The binder covered a helical surface on an antibiotic biosynthesis monooxygenase from Bacteroidota, where exposed hydrophobic side chains lay among charged and polar ones. It was an 89-residue minibinder that met this surface with its first and fourth helices. All structures and binding effects described here were computed with a model rather than measured.

Target sequence: MIVRIVKMKFKEEHSSRFIEIYKTVKPFILKCKGCIAVNLLIDVNDSRVMSTISEWETENDLNQYRDSELFGITWSEVKQLFEDKPQANSYNKLESSL

Starting binder sequence: DEELRELAERLRRFTEEFARAVIEEGDEDEIRAMLEEFAELFREIAKDSKKEYEEFKRKLSEAKNFDSLAGVFVAGYFKLMDILREAQQ

Co-folded model of the target and the binder:
């Protein structure tokens, strides 16, 4: 199981637009093969800083999503909202029952 | 104006309904039928951008599976939001 975390900082005037995009696109991401969960986290100290956390059955499933038209169209819209370059990392999830 | 506000509200409402249908496992035929309804809203919002409407219809007709249908909707949604935001300036 793979967890991907994308930390983003938005221009102040664009934070609400990102939230709208996220809410619109989340249902479609959840239907991608191998997608287990998608959540949005907002930094408690700076509401312009947000992270998406997504969980995938396999790295191949994540890679297929990242190669999809859905991702490409969405990212093209979102990247113009950033104040800083986003940071993204993927992780193997340690046994979830613990 | 009021017409633009009505169109924007119709888009928001359709988007919520479509997302719900996708999550609640609407079959591909149901999803495709909803996107034909969306095409009418698309035509109304993009009435001065006939090329954009024709491109949307073409992509909808070419979509063969859920991933393609989702891509068609999301691309159309962003285009309509751009049109609506520009019109409100």

At the outset, binder Phe18, Val22, Ala70, Phe73 and Val74 clustered around target Phe28, while binder Phe78 lay against target Ile21, Ile73, Thr74 and Glu77. Each candidate was made by mutating the working design, initially this binder, and was compared with it.

The first candidate, G71N, was predicted to bind far more tightly. Gly71, in the binder's fourth helix, had only grazed target Ile73. Asparagine packed against target Glu69 and hydrogen-bonded to both that residue and the backbone of Leu70. Supplying a side chain where glycine had none probably outweighed the loss of a contact between binder Val22 and target Lys31. This became the working design.

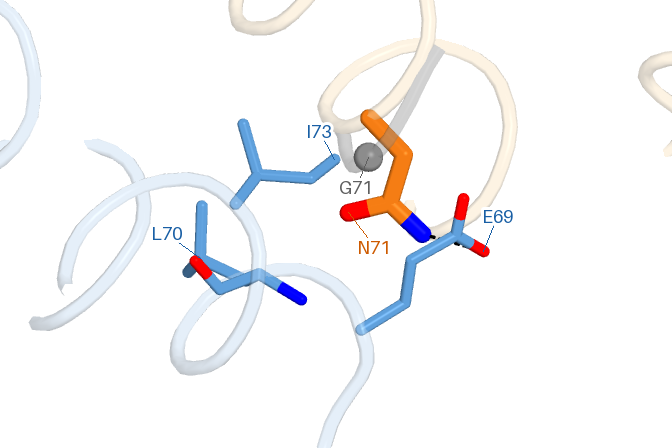
G71N beside target Glu69, Leu70 and Ile73, with the old side chain in gray, the new one in orange and target residues in blue. In every panel, a dashed line is a polar contact in that particular model; a bond that most other predictions lack is treated as absent in the text.

With L35I+N71G, predicted affinity fell sharply. Binder position 35, in the second helix, had no steady target contact either way. Restoring glycine erased the interactions with target Glu69 and Leu70, which likely explained the drop. The working design kept Asn71.

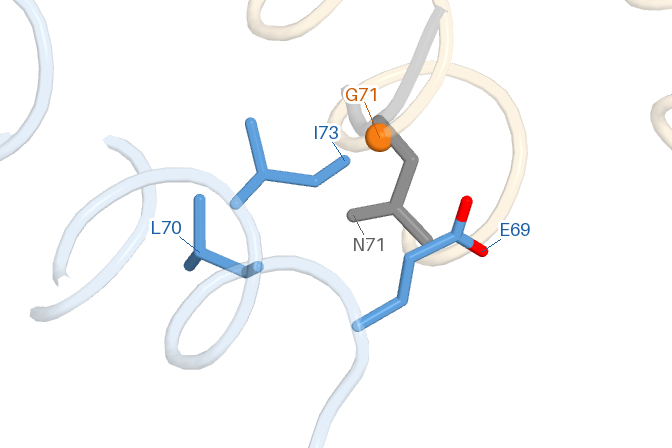
N71G near target Glu69, Leu70 and Ile73.

E25W+F66Q+Y77H+F78R was much less likely to bind, by the model, and was discarded. It could not be placed confidently on the target, so its contacts were unknown. It had replaced three aromatic residues that touched the target, and arginine may have been ill suited to the space by target Ile21 and Ile73, but no single mutation could be blamed.

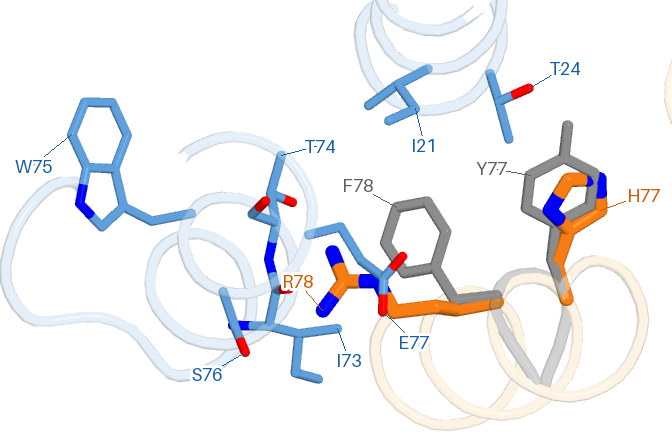
F78R and Y77H laid onto the earlier design's pose, near target Ile21, Thr24, Ile73, Thr74 and Glu77.

I23K+K57M+F78L+D82G was predicted to weaken binding and was also dropped. Binder Lys23 lost isoleucine's contact with target Pro27, Leu78 no longer reached target Thr74, and position 57 stayed off the interface. Gly82 removed a negative charge near target Glu77, although glycine tends to destabilize helices.

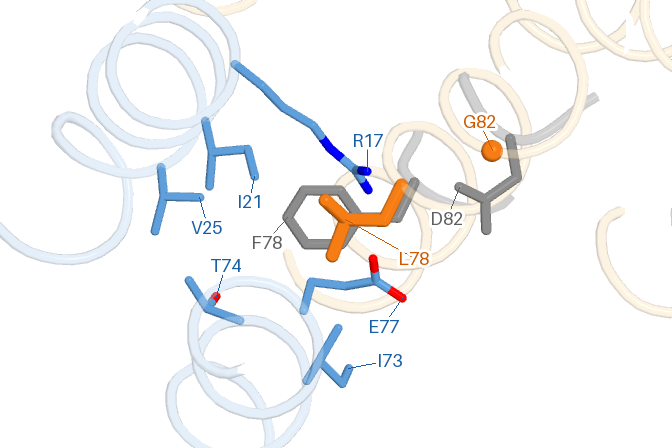
F78L and D82G with target Arg17, Ile21, Ile73, Thr74 and Glu77.

K59R left predicted affinity essentially unchanged. Arginine reached from the binder's third helix to form a salt bridge with target Glu69, which lysine had not made. Exposed charge pairs compete with water, perhaps explaining why this one added little. Lys59 stayed.

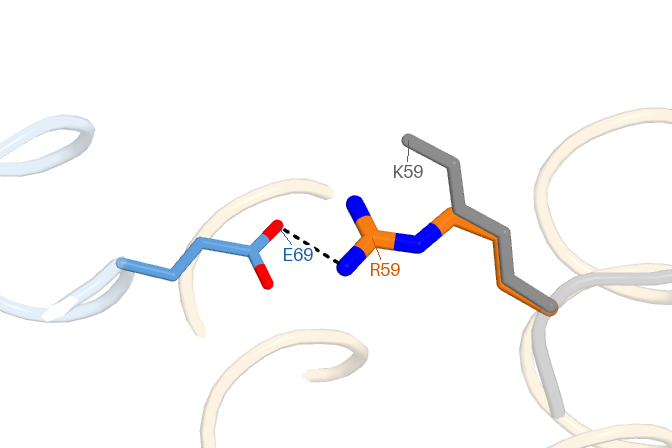
K59R and target Glu69.

F66Y+D82E was computed to be neutral and was not adopted. Binder Tyr66 rested on target Lys31 just as phenylalanine had. Glu82 no longer sat close to target Glu77, but escaping that like charge brought no evident benefit.

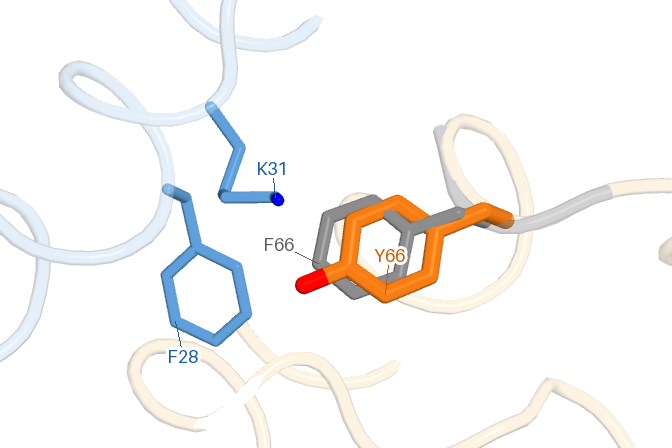
F66Y beside target Phe28 and Lys31.

F78L alone was predicted to bind more weakly. Leucine kept the contacts with target Ile21, Ile73 and Glu77 but lost Thr74, while binder Phe73 gained one with target Thr24. In these surroundings the smaller side chain apparently filled the site less well, which could also account for the earlier decline with I23K+K57M+F78L+D82G. The working design retained Phe78.

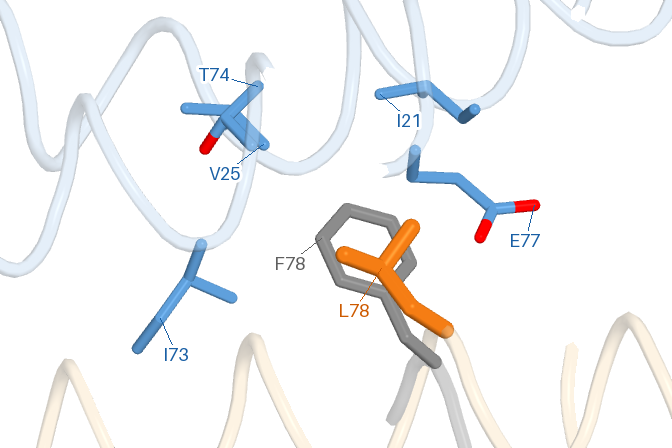
F78L among target Ile21, Ile73, Thr74 and Glu77.

F73L+V74T+A75N+F78Y was computed to be strongly unfavorable and was rejected. Binder positions 73 and 74 both lost contact with target Phe28, and Asn75 only brushed target Ile73. Tyr78 kept its packing and added a hydrogen bond to target Thr74, and binder Met81 gained contacts too. Thinning the hydrophobic cover over Phe28 plausibly cost more than these additions returned.

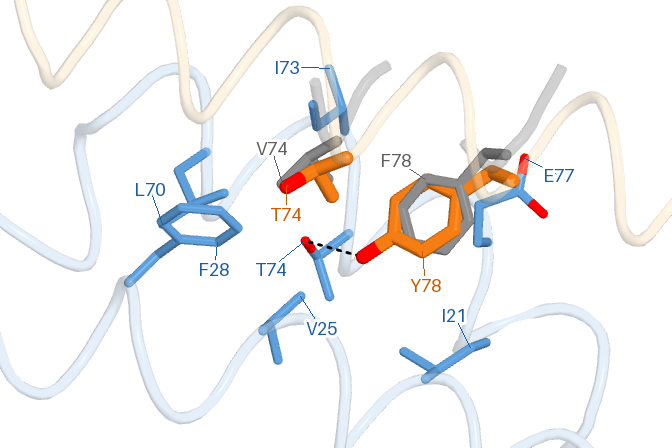
F78Y and V74T with target Ile21, Phe28, Leu70, Ile73 and Thr74.

Predicted affinity rose with I23K+A70V. Val70 brought a larger hydrophobic side chain against target Phe28, which binder Ala19 now touched as well. Lys23 gave up target Pro27 and barely reached Lys31, while binder Val22 and Phe66 lost contacts with those two residues, respectively. Fuller packing on Phe28 was a plausible cause, though neither mutation was tested alone. Both entered the working design.

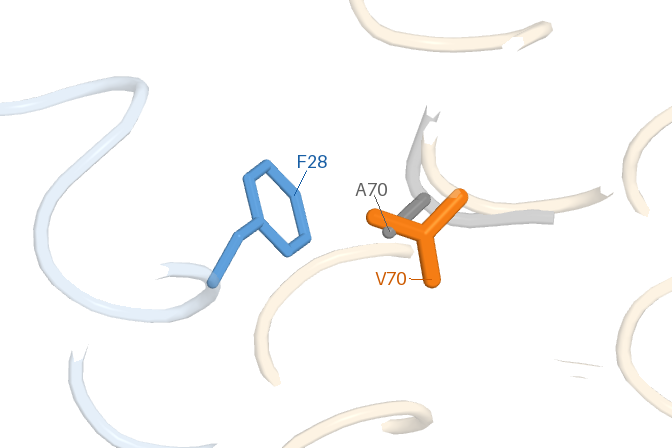
A70V against target Phe28.

F14M+Y77V+F78L+M81Q was predicted to strengthen binding. Binder Met81 had scarcely touched target Glu20, whereas glutamine packed against it and hydrogen-bonded to target Arg17 and Thr24. Val77 gave up tyrosine's hydrogen bonds to Glu20 and Thr24 but still packed on Thr24. Leu78 traded target Ile73 and Thr74 for Thr24, and its backbone hydrogen-bonded to Arg17. Elsewhere, binder Arg85 gained hydrogen bonds to target Ser16 and binder Asn71 reached Ile73; position 14 remained off the interface.

Since F78L had been computed to be unfavorable alone, either its new neighbors suited it better or the other mutations outweighed its cost. All four were carried forward.

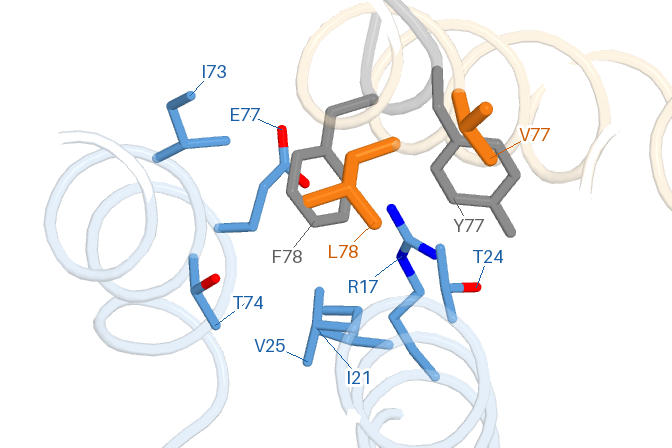
F78L and Y77V near target Arg17, Ile21, Thr24, Ile73 and Glu77.

E25D made no appreciable difference to predicted binding. The shorter acid, in the loop after the binder's first helix, preserved the salt bridge with target Lys31, suggesting that either length could serve. The working design kept Glu25.

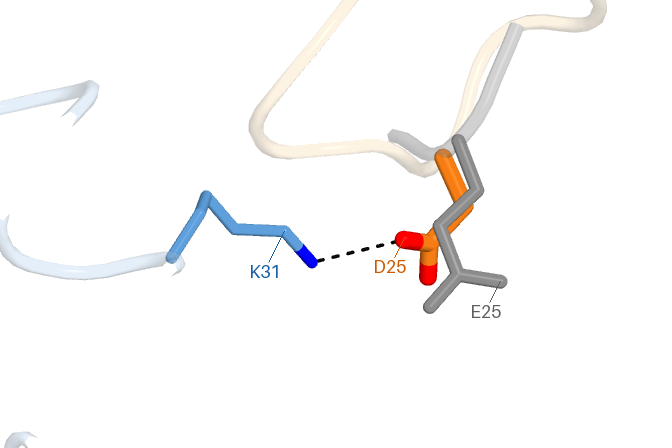
E25D facing target Lys31.

For N71M+V74M, predicted affinity fell. Binder Met71 exchanged the hydrogen bond to target Glu69 for packing across Glu69, Leu70 and Ile73. Met74 still touched target Phe28 but left Leu70 for Thr24 and Val25. Binder Val77 lost its contact with Thr24 and the Glu25 salt bridge disappeared, so the longer side chains may have disturbed the fit. Neither was kept.

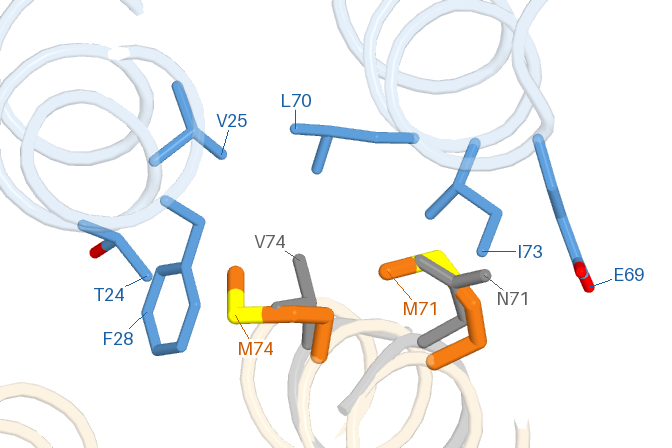
V74M and N71M with target Thr24, Val25, Phe28, Glu69, Leu70 and Ile73.

E25D+E62K+D67E+L80A was about as likely to bind as the working design, by the model, and did not replace it. Binder Asp25 again paired with target Lys31, and the other three positions had no lasting target contact before or after. Binder Val77 slipped off target Thr24 without apparent cost.

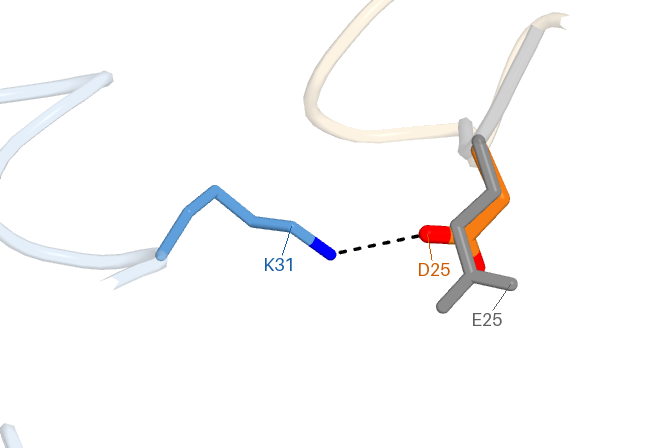
E25D and target Lys31.

F18L+V74I+A75L+L78I was predicted to bind more weakly and was set aside. Binder Leu18 and Ile74 still met target Phe28, but Ile74 left Leu70 for Ile73, and binder Phe73 lost Phe28. Leu75 made only glancing contacts, and Ile78 lost target Ile21 and Thr24. One salt bridge formed, between binder Lys79 and target Glu77, while the one at binder Glu25 broke. All four replacements were hydrophobic, so shape probably mattered as well as chemistry.

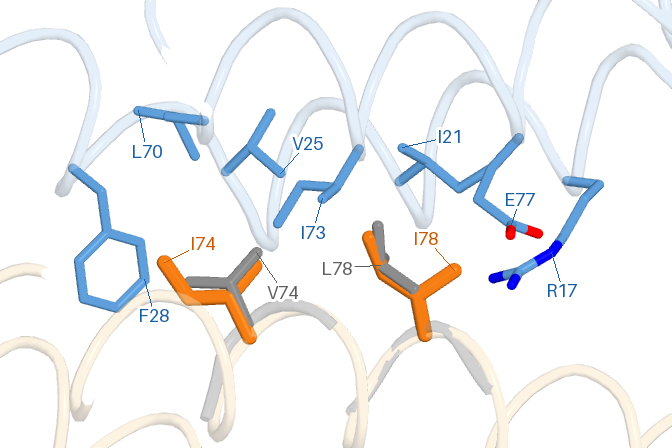
L78I and V74I near target Arg17, Ile21, Phe28, Leu70, Ile73 and Glu77.

Q81R+R85H was computed to be highly unfavorable. Binder Arg81 kept the hydrogen bond to target Thr24 but lost Arg17 and Glu20. His85 lost arginine's hydrogen bonds to target Ser16 and its salt bridge with Glu20, and the backbone of binder Leu78 released Arg17. Dismantling this polar network was the likely cause, though the two effects could not be separated. Gln81 and Arg85 stayed.

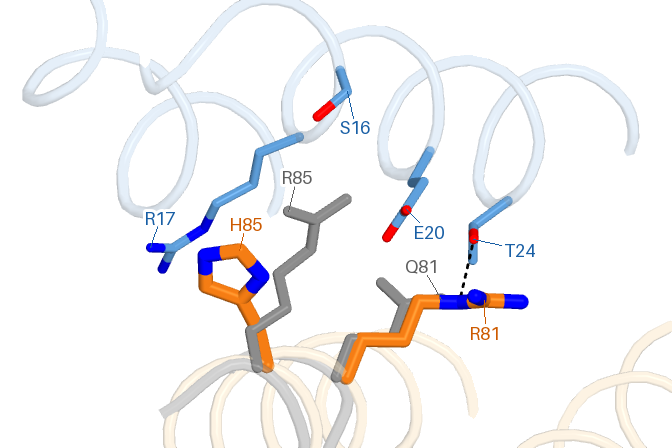
Q81R and R85H with target Ser16, Arg17, Glu20 and Thr24.

N71M alone left predicted affinity about level and was not adopted. Methionine packed on target Glu69, Leu70 and Ile73, seemingly making up for asparagine's hydrogen bond, although binder Val74 lost Leu70. This pointed to V74M, alone or in combination, as the liability in N71M+V74M.

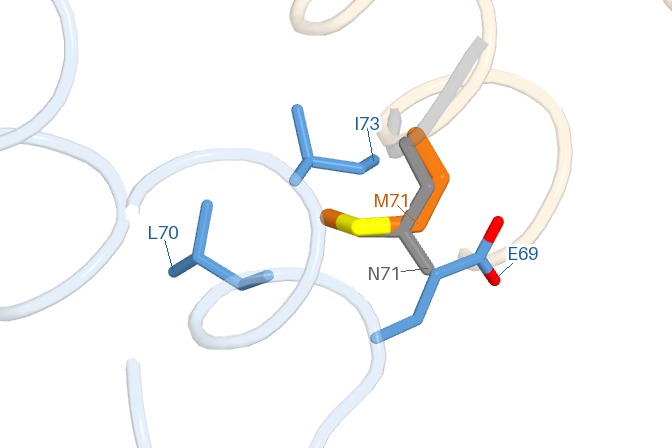
N71M beside target Glu69, Leu70 and Ile73.

The best design overall carried F14M+I23K+A70V+G71N+Y77V+F78L+M81Q. It had a confidently modelled interface and was predicted to bind far more tightly than the starting binder.

Final binder sequence: DEELRELAERLRRMTEEFARAVKEEGDEDEIRAMLEEFAELFREIAKDSKKEYEEFKRKLSEAKNFDSLVNVFVAGVLKLQDILREAQQ

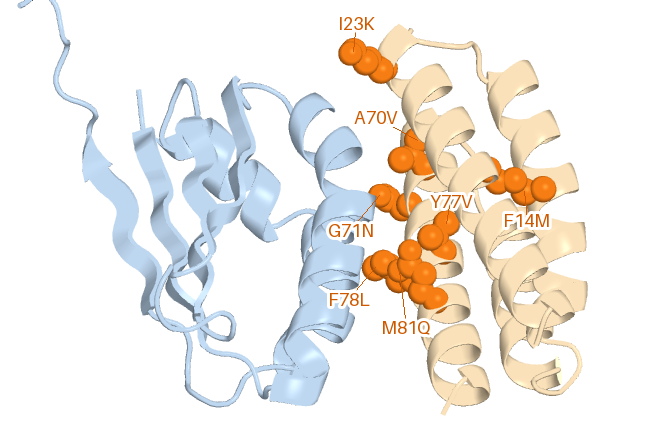
The whole final complex, with the target in pale blue, the binder in pale orange and side chains that differ from the start as orange spheres.

Taken together, the predictions favored close hydrophobic packing around target Phe28, supplied by binder Phe18, Ala19, Val22, Val70, Phe73 and Val74, with valine preferred to the longer or more polar residues tried in combinations at 74. Binder position 71 needed a side chain that reached target Glu69, and either asparagine or methionine served. Position 78 suited a hydrophobic residue against target Ile21: phenylalanine in the original surroundings, with leucine accommodated alongside Val77 and Gln81. At the polar end, the model favored Gln81 and Arg85 engaging target Ser16, Arg17, Glu20 and Thr24, while either acid at binder position 25 could pair with target Lys31. The changes to avoid were glycine at 71, uncovering Phe28 and breaking that polar network; an extra exposed salt bridge offered little predicted gain.